The binder, a nanobody, covers a surface of strands and loops on a MaoC-like domain-containing protein from Paracoccaceae. This surface combines hydrophobic side chains, exposed backbone and acidic residues. Every structure and outcome below is a computational prediction, and none comes from an assay.

Target sequence: MTLQDGSVLPLIEKTLTPVDLMAYGAATWDWYACHYNDAAARDLGLPAPFVDGQMWGAWFARQLRAHFGPQAFVKAMKLRYHAMCFAGDHVICSGVIGRVQQRNDGHELEVTQQIEKSGTRVATCTSVVLLPKHSALKEGLRT

Starting design: QVQLVESGGGLVQPGRSLRLSCAASGYISSNVLMAWYRQAPGKQRELVASISSLGYTTYADSVKGRFTISRDNGKNTVYLQMNSLKPEDTAVYYCNVNRPGYWGQGTQVTVSS

In silico complex, binder last:
Amino acid sequence: MTLQDGSVLPLIEKTLTPVDLMAYGAATWDWYACHYNDAAARDLGLPAPFVDGQMWGAWFARQLRAHFGPQAFVKAMKLRYHAMCFAGDHVICSGVIGRVQQRNDGHELEVTQQIEKSGTRVATCTSVVLLPKHSALKEGLRT
Amino acid sequence: QVQLVESGGGLVQPGRSLRLSCAASGYISSNVLMAWYRQAPGKQRELVASISSLGYTTYADSVKGRFTISRDNGKNTVYLQMNSLKPEDTAVYYCNVNRPGYWGQGTQVTVSS
């Protein structure tokens, strides 16, 4: 029963590489050099290339889709950025289902997610997710 | 619902060791972040150590080299080995899964002569 208030989402975690930062830039056509070039980052006074904060939105959406499946509709996402993150950092994306409202056509869920590194908050997101009744049955078959 | 039960707290002399355990019951994914927090009287609750499902660990600076977090993925259990205990380590220690997720009720650790 993964739709209960207080249920936790499976983690997404990775030690970031420069390739990870470049892959996001390629997907969004964001070639600002400070995201992938050490010298450009140093010119801005940074120790290494840093993550484009918009990348965390993709991670949050990926976690929601992985857990709730393709029939889930993400109605809203409110993101906040708290700290910079660099290649070499180990990041952990976590999430908790908060309020669950039962509707005639399924469920409306409030989900709180965060990205952290070394115990420090990097980004947070509060999302509203709509699940149809059939999705709730299929979700029970996921791990 | 998930319930977290801490054990292993107690009263010990400075320089001694304790081992805390926390067992999670109920349904929970094995892919979760497990952590120990502590709260001393009059202070805010602080992170002591955490361990991810992949085994990546984080420690508060005040406990590095003295405390070791570990987990048994097969039993959804997290441990905190606390060596070289100091009076400053006196606090209620809380088990946590996926902040702000699930919290235990806490176990008292007192380090005193």

Residues are numbered sequentially along each chain, not by an antibody scheme. At the start, CDR1 lies against target P10 and L11, CDR2 meets E13, H90 and S118, and CDR3 reaches G6, V8, L9, V96 and E116. All mutations are in the binder, and each step is made on the running best and compared with it.

## Step 1: N98K

N98 in CDR3 rests against target V8 and hydrogen-bonds to the backbone of L9. Changing it to lysine brings a large predicted loss, and the starting design stays the running best. The variant cannot be placed reliably on the target. A long, charged side chain is probably a poor substitute for a short amide so close to the target's backbone.

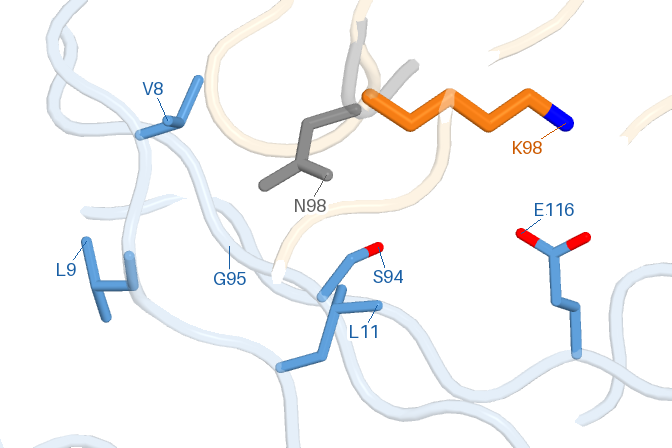
N98K laid onto the earlier pose near target V8, L9 and G95, with the old side chain gray, the new one orange and target residues blue. Dashes in these pictures mark polar contacts in a single prediction; a bond that most other predictions lack is treated as absent in the text.

## Step 2: P100F

P100, also in CDR3, touches target V96. Phenylalanine here gives a predicted gain and is carried forward. F100 keeps V96 and reaches T112 and Q114, while binder V97 now meets target V8. The aromatic ring likely covers surface that proline is too small to reach.

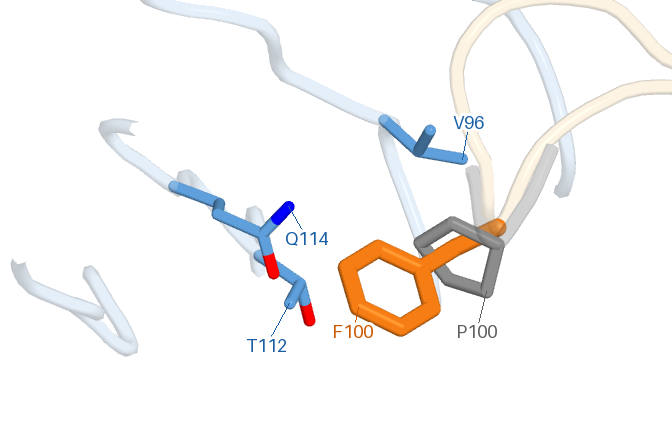
P100F with target V96, T112 and Q114.

## Step 3: T58N

T58 in CDR2 sits against target S118. With asparagine the prediction is essentially unchanged, and the mutation is not kept. N58 makes the same contact, suggesting that either small, neutral polar residue can serve.

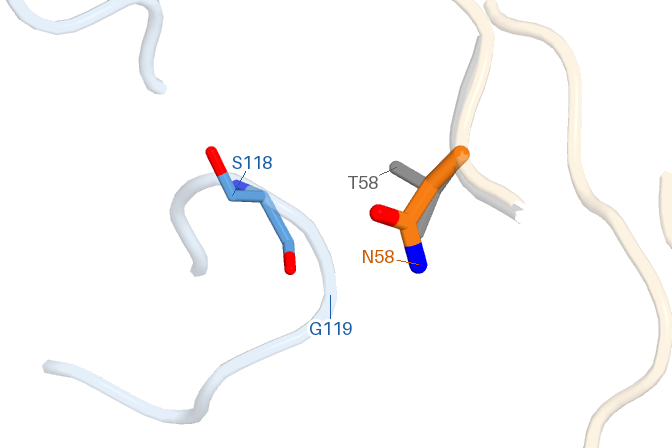
T58N beside target S118 and G119.

## Step 4: Y56K/R99K

Y56 in CDR2 leans on target H90, and R99 in CDR3 forms a salt bridge with E116. The double lysine variant shows a large predicted loss and is dropped. K56 still contacts H90, but K99 only grazes Q114, E116 and G119, and binder N98 loses a hydrogen bond to the backbone of target G95. Keeping the positive charge at 99 does not preserve the salt bridge here, though either mutation could account for the loss.

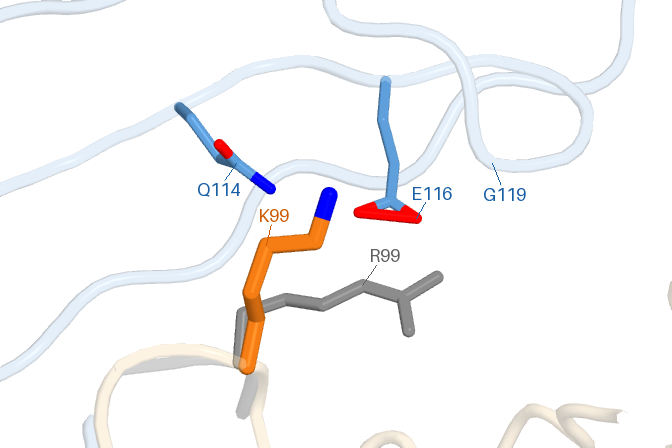
R99K with target Q114, E116 and G119.

## Step 5: S29L

S29 in CDR1 only brushes target P10. Leucine causes a predicted loss, so serine stays. L29 finds no lasting contact, and although binder S52 picks up target I92, N31 loses its side-chain contact with target L11 and a hydrogen bond to that residue's backbone. The bulkier side chain may disturb the loop that positions N31.

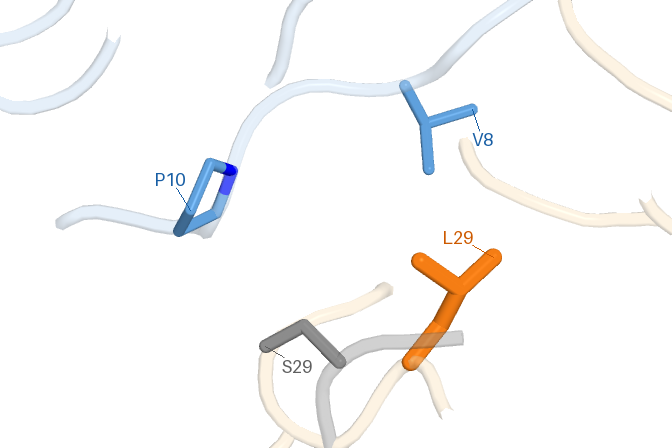
S29L near target V8 and P10.

## Step 6: N31I/S52T

N31 in CDR1 lies against target P10 and L11 and hydrogen-bonds to the L11 backbone, while S52 in CDR2 hydrogen-bonds to E13. A large predicted loss follows, and neither mutation is kept. No dependable binding mode emerges. Isoleucine cannot make a side-chain hydrogen bond, and threonine's extra methyl may crowd E13, but the two effects cannot be separated.

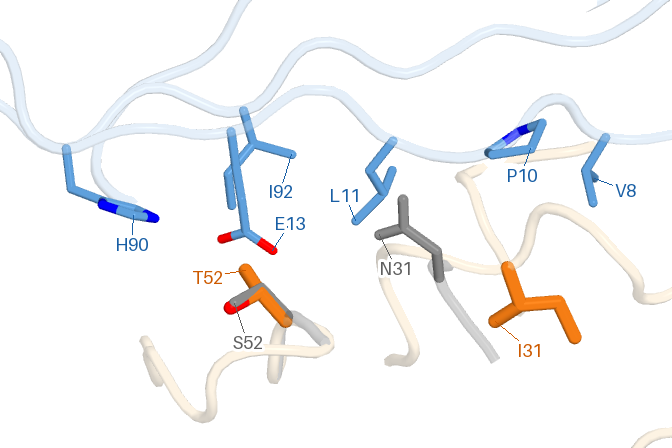
N31I/S52T laid onto the earlier pose, with target P10, L11 and E13.

## Step 7: R99H

This mutation replaces the CDR3 arginine that pairs with target E116. The result is a predicted gain, and H99 joins F100 in the running best. Histidine hydrogen-bonds to E116, and binder T58 gains a contact with target G119. A compact ring may fit here better than a long, flexible chain, enough to outweigh the lost salt bridge.

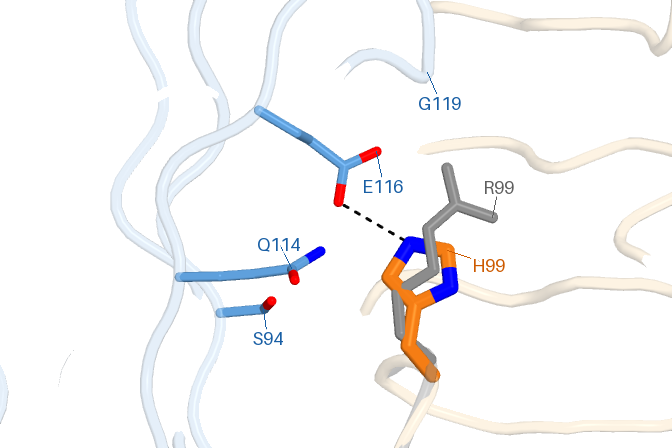
R99H among target S94, Q114, E116 and G119.

## Step 8: T58N/G101H

T58 now touches target S118 and G119, and G101 in CDR3 has only glancing contact with G6, V8 and V96. Together the mutations yield a predicted gain, and both are carried forward.

N58 keeps the threonine's contacts, and H101 merely skims target V96, I97 and G98. The larger change is elsewhere: binder Y102 leaves target G6, S7 and V8, and the two chains' N-termini come together. Binder Q1 meets target T2, while binder V2 and L4 form backbone hydrogen bonds with target L3 and M1, as neighbouring strands would. Since T58N alone makes no difference in step 3, H101 is the likelier cause, perhaps by reshaping CDR3, but it is not tested alone.

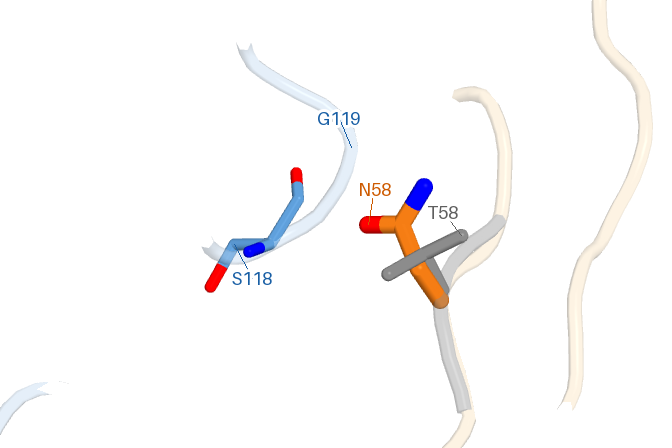
T58N with target S118 and G119.

## Step 9: V32T/H101G

V32 in CDR1 lightly touches target V8 and L11, and H101 is just within reach of V96, I97 and G98. Introducing threonine and restoring glycine leads to a predicted loss, so the running best stands. T32 has the same faint contacts as valine, but the N-terminal pairing disappears and binder Y102 returns to target G6, S7 and V8. This mirrors step 8 and supports an indirect role for H101, although V32T may contribute.

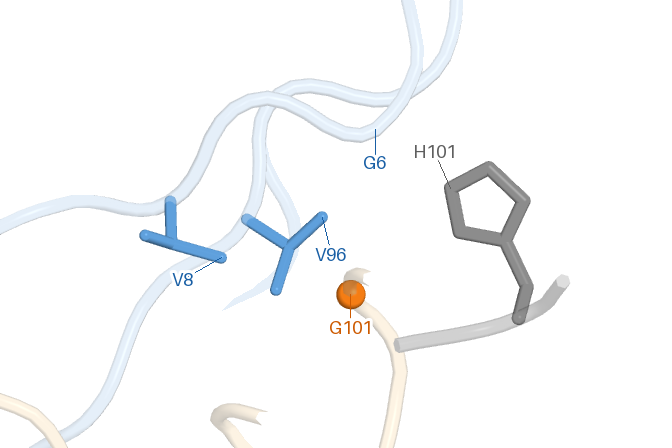
H101G, with the old binder laid onto the new pose near target G6, V8 and V96.

## Step 10: S53I

S53 in CDR2 hydrogen-bonds to target E13 through both its backbone and its side chain. Isoleucine produces a large predicted loss and is discarded. The position of the binder becomes uncertain. The likely reason is that a branched hydrocarbon replaces a hydroxyl next to a carboxylate that needs hydrogen-bond donors.

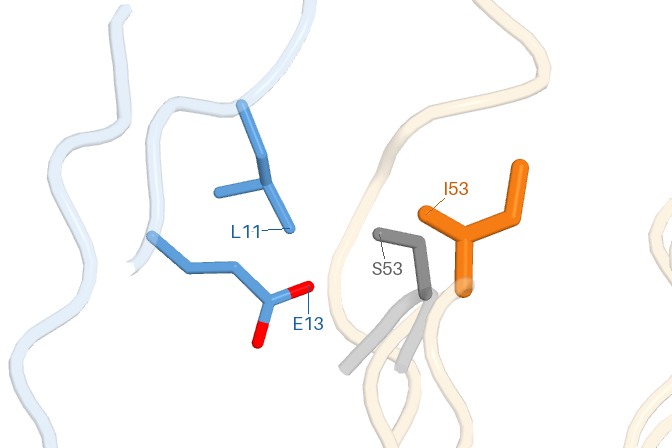
S53I near target L11 and E13.

## Step 11: Y56S/V97Y

In the running best, Y56 rests on target H90 and hydrogen-bonds to T15, while V97 in CDR3 nestles against L3 and V8. This pair is rejected after a large predicted loss. The modelling settles on no credible complex. Serine is probably too short to span H90 and T15, and tyrosine may be too big for valine's place; either could be responsible.

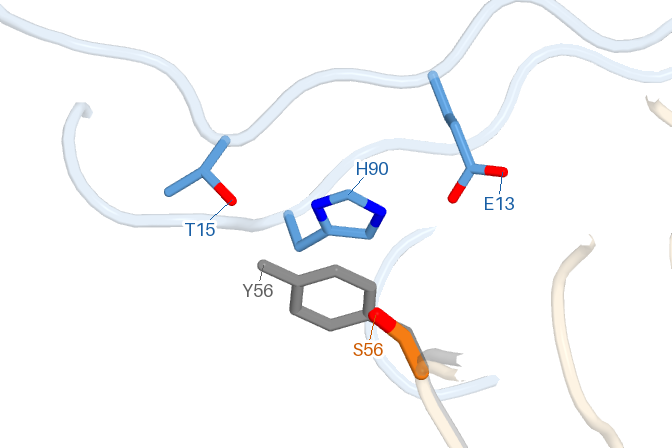
Y56S laid onto the earlier pose, with target E13, T15 and H90.

## Step 12: S52H/Y56Q

S52 hydrogen-bonds to target E13 and touches I92, and nearby Y56 engages T15 and H90. The outcome is a large predicted loss, leaving the running best as it is. The variant has no well-defined placement. Histidine may crowd the serine's site, and glutamine lacks a ring to lay against H90. Every Y56 replacement tried fares badly, but always alongside another mutation.

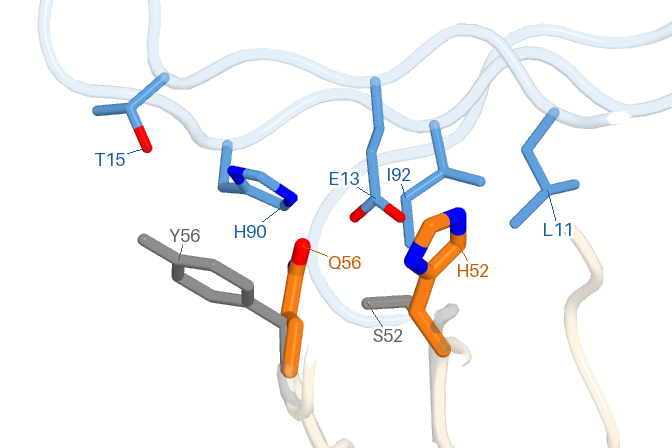
S52H/Y56Q laid onto the earlier pose, with target E13, T15, H90 and I92.

## Step 13: H99R

H99 now hydrogen-bonds to both Q114 and E116 of the target. Going back to arginine incurs a large predicted loss, and histidine is retained. R99 hardly reaches either partner and does not recover its original salt bridge. Binder N96 also loses target M1, and F100 loses M1 and V8. As in step 7, fit seems to matter more than charge, and here the longer side chain may unsettle the rest of CDR3.

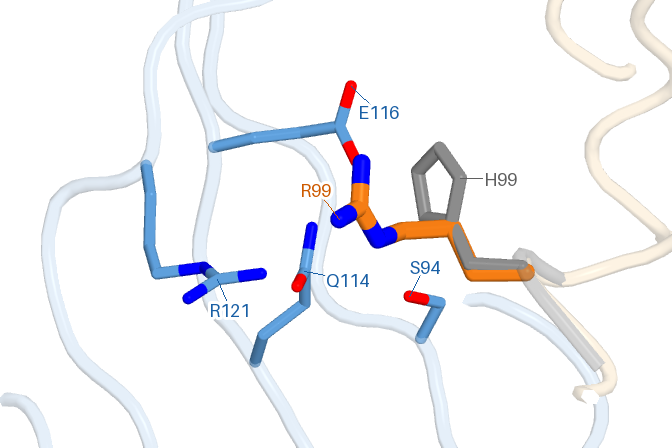
H99R with target S94, Q114, E116 and R121.

## Step 14: N98W

N98 at this point contacts target V8 and S94 and hydrogen-bonds to the backbones of L9 and G95. With tryptophan there is a large predicted loss, so asparagine remains. No trustworthy docking is found. Lysine and tryptophan differ in chemistry but are both larger than asparagine, which suggests a tight site suited to a small amide.

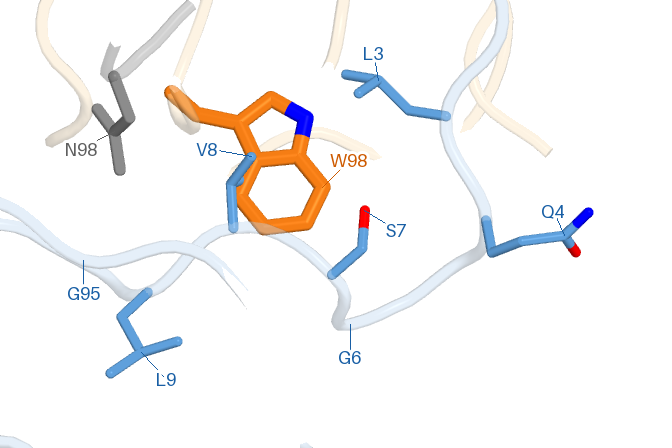
N98W laid onto the earlier pose, with target L3, V8, L9 and G95.

## Step 15: N58D

N58 lies against target S118 and G119. Aspartate, similar in shape but negatively charged, gives a predicted loss and is not adopted. D58 adds a hydrogen bond to S118 but leaves G119, and the binder shifts. Binder S29, H99 and F100 gain contacts with target P10, G119 and Q114 respectively, yet the N-terminal pairing is lost. The charge may be unwelcome on a surface bearing E13 and E116, though the contacts do not explain so distant an effect.

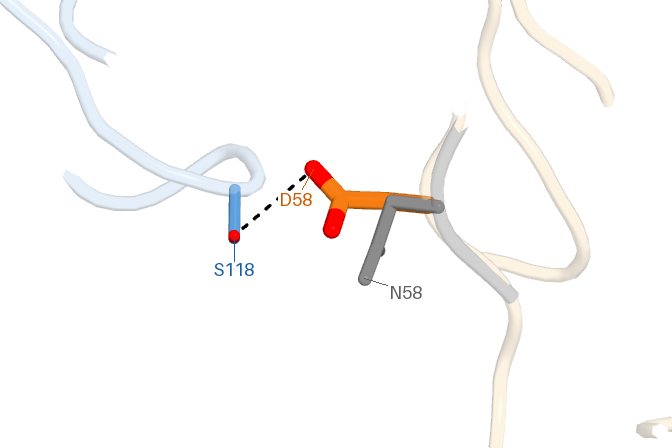
N58D, with the old binder laid onto the new pose beside target S118.

## Step 16: N31T/F100R

N31 holds target P10 and L11, while F100 now sits among M1, L3, S7, V8 and V96. Replacing both ends in a large predicted loss, and the variant is set aside. Its binding mode is unresolved. Threonine may not reach the L11 backbone as asparagine does, and arginine would put a charge into a mostly hydrophobic cluster, but their separate effects are unknown.

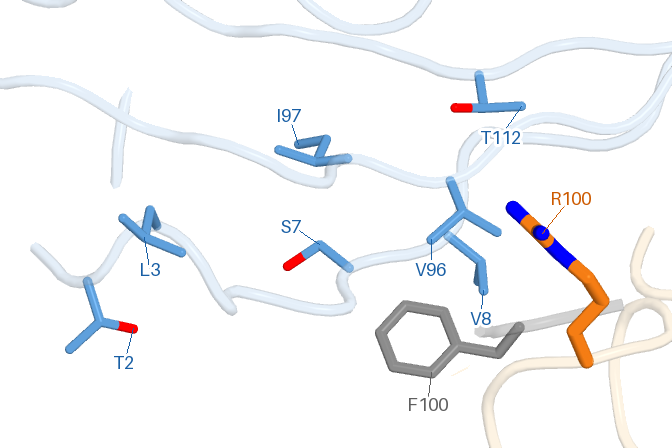
F100R with target L3, S7, V8 and V96.

## The final design and what the target wants

The best design overall is the one from step 8, carrying T58N/R99H/P100F/G101H. It shows a large predicted gain over the start, and its interface is modelled with confidence.

Final design: QVQLVESGGGLVQPGRSLRLSCAASGYISSNVLMAWYRQAPGKQRELVASISSLGYTNYADSVKGRFTISRDNGKNTVYLQMNSLKPEDTAVYYCNVNHFHYWGQGTQVTVSS

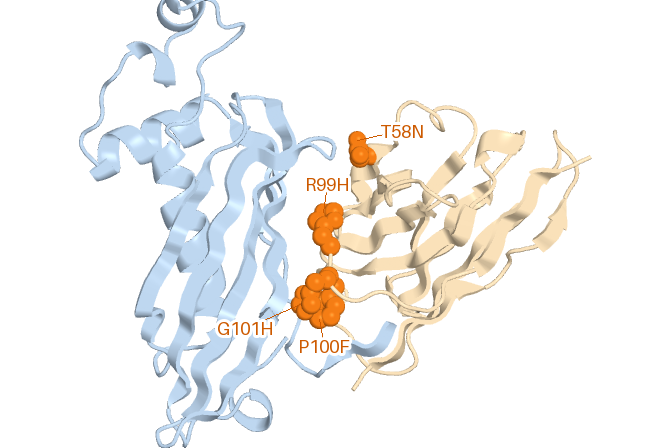
The whole final complex, with the target pale blue, the binder pale orange and side chains that differ from the start as orange spheres.

The predictions favor a CDR3 that combines hydrophobic cover with compact hydrogen-bonding residues. Binder position 100 suits an aromatic ring against target M1, L3, V8 and V96, with V97 alongside. Position 98 favors asparagine for the backbones of target L9 and G95, and position 99 favors histidine for Q114 and E116. H101 accompanies the backbone pairing of the two N-termini, despite making little contact itself.

In CDR1 and CDR2, the predictions favor keeping N31 at target L11, the serines at 52 and 53 around E13, Y56 at T15 and H90, and a neutral polar residue at 58. The evidence for N31, S52, Y56 and V97 is less direct, since they change only in pairs. The predictions argue against bulky residues at 29, 53 and 98, long cationic side chains at 99, and a negative charge at 58.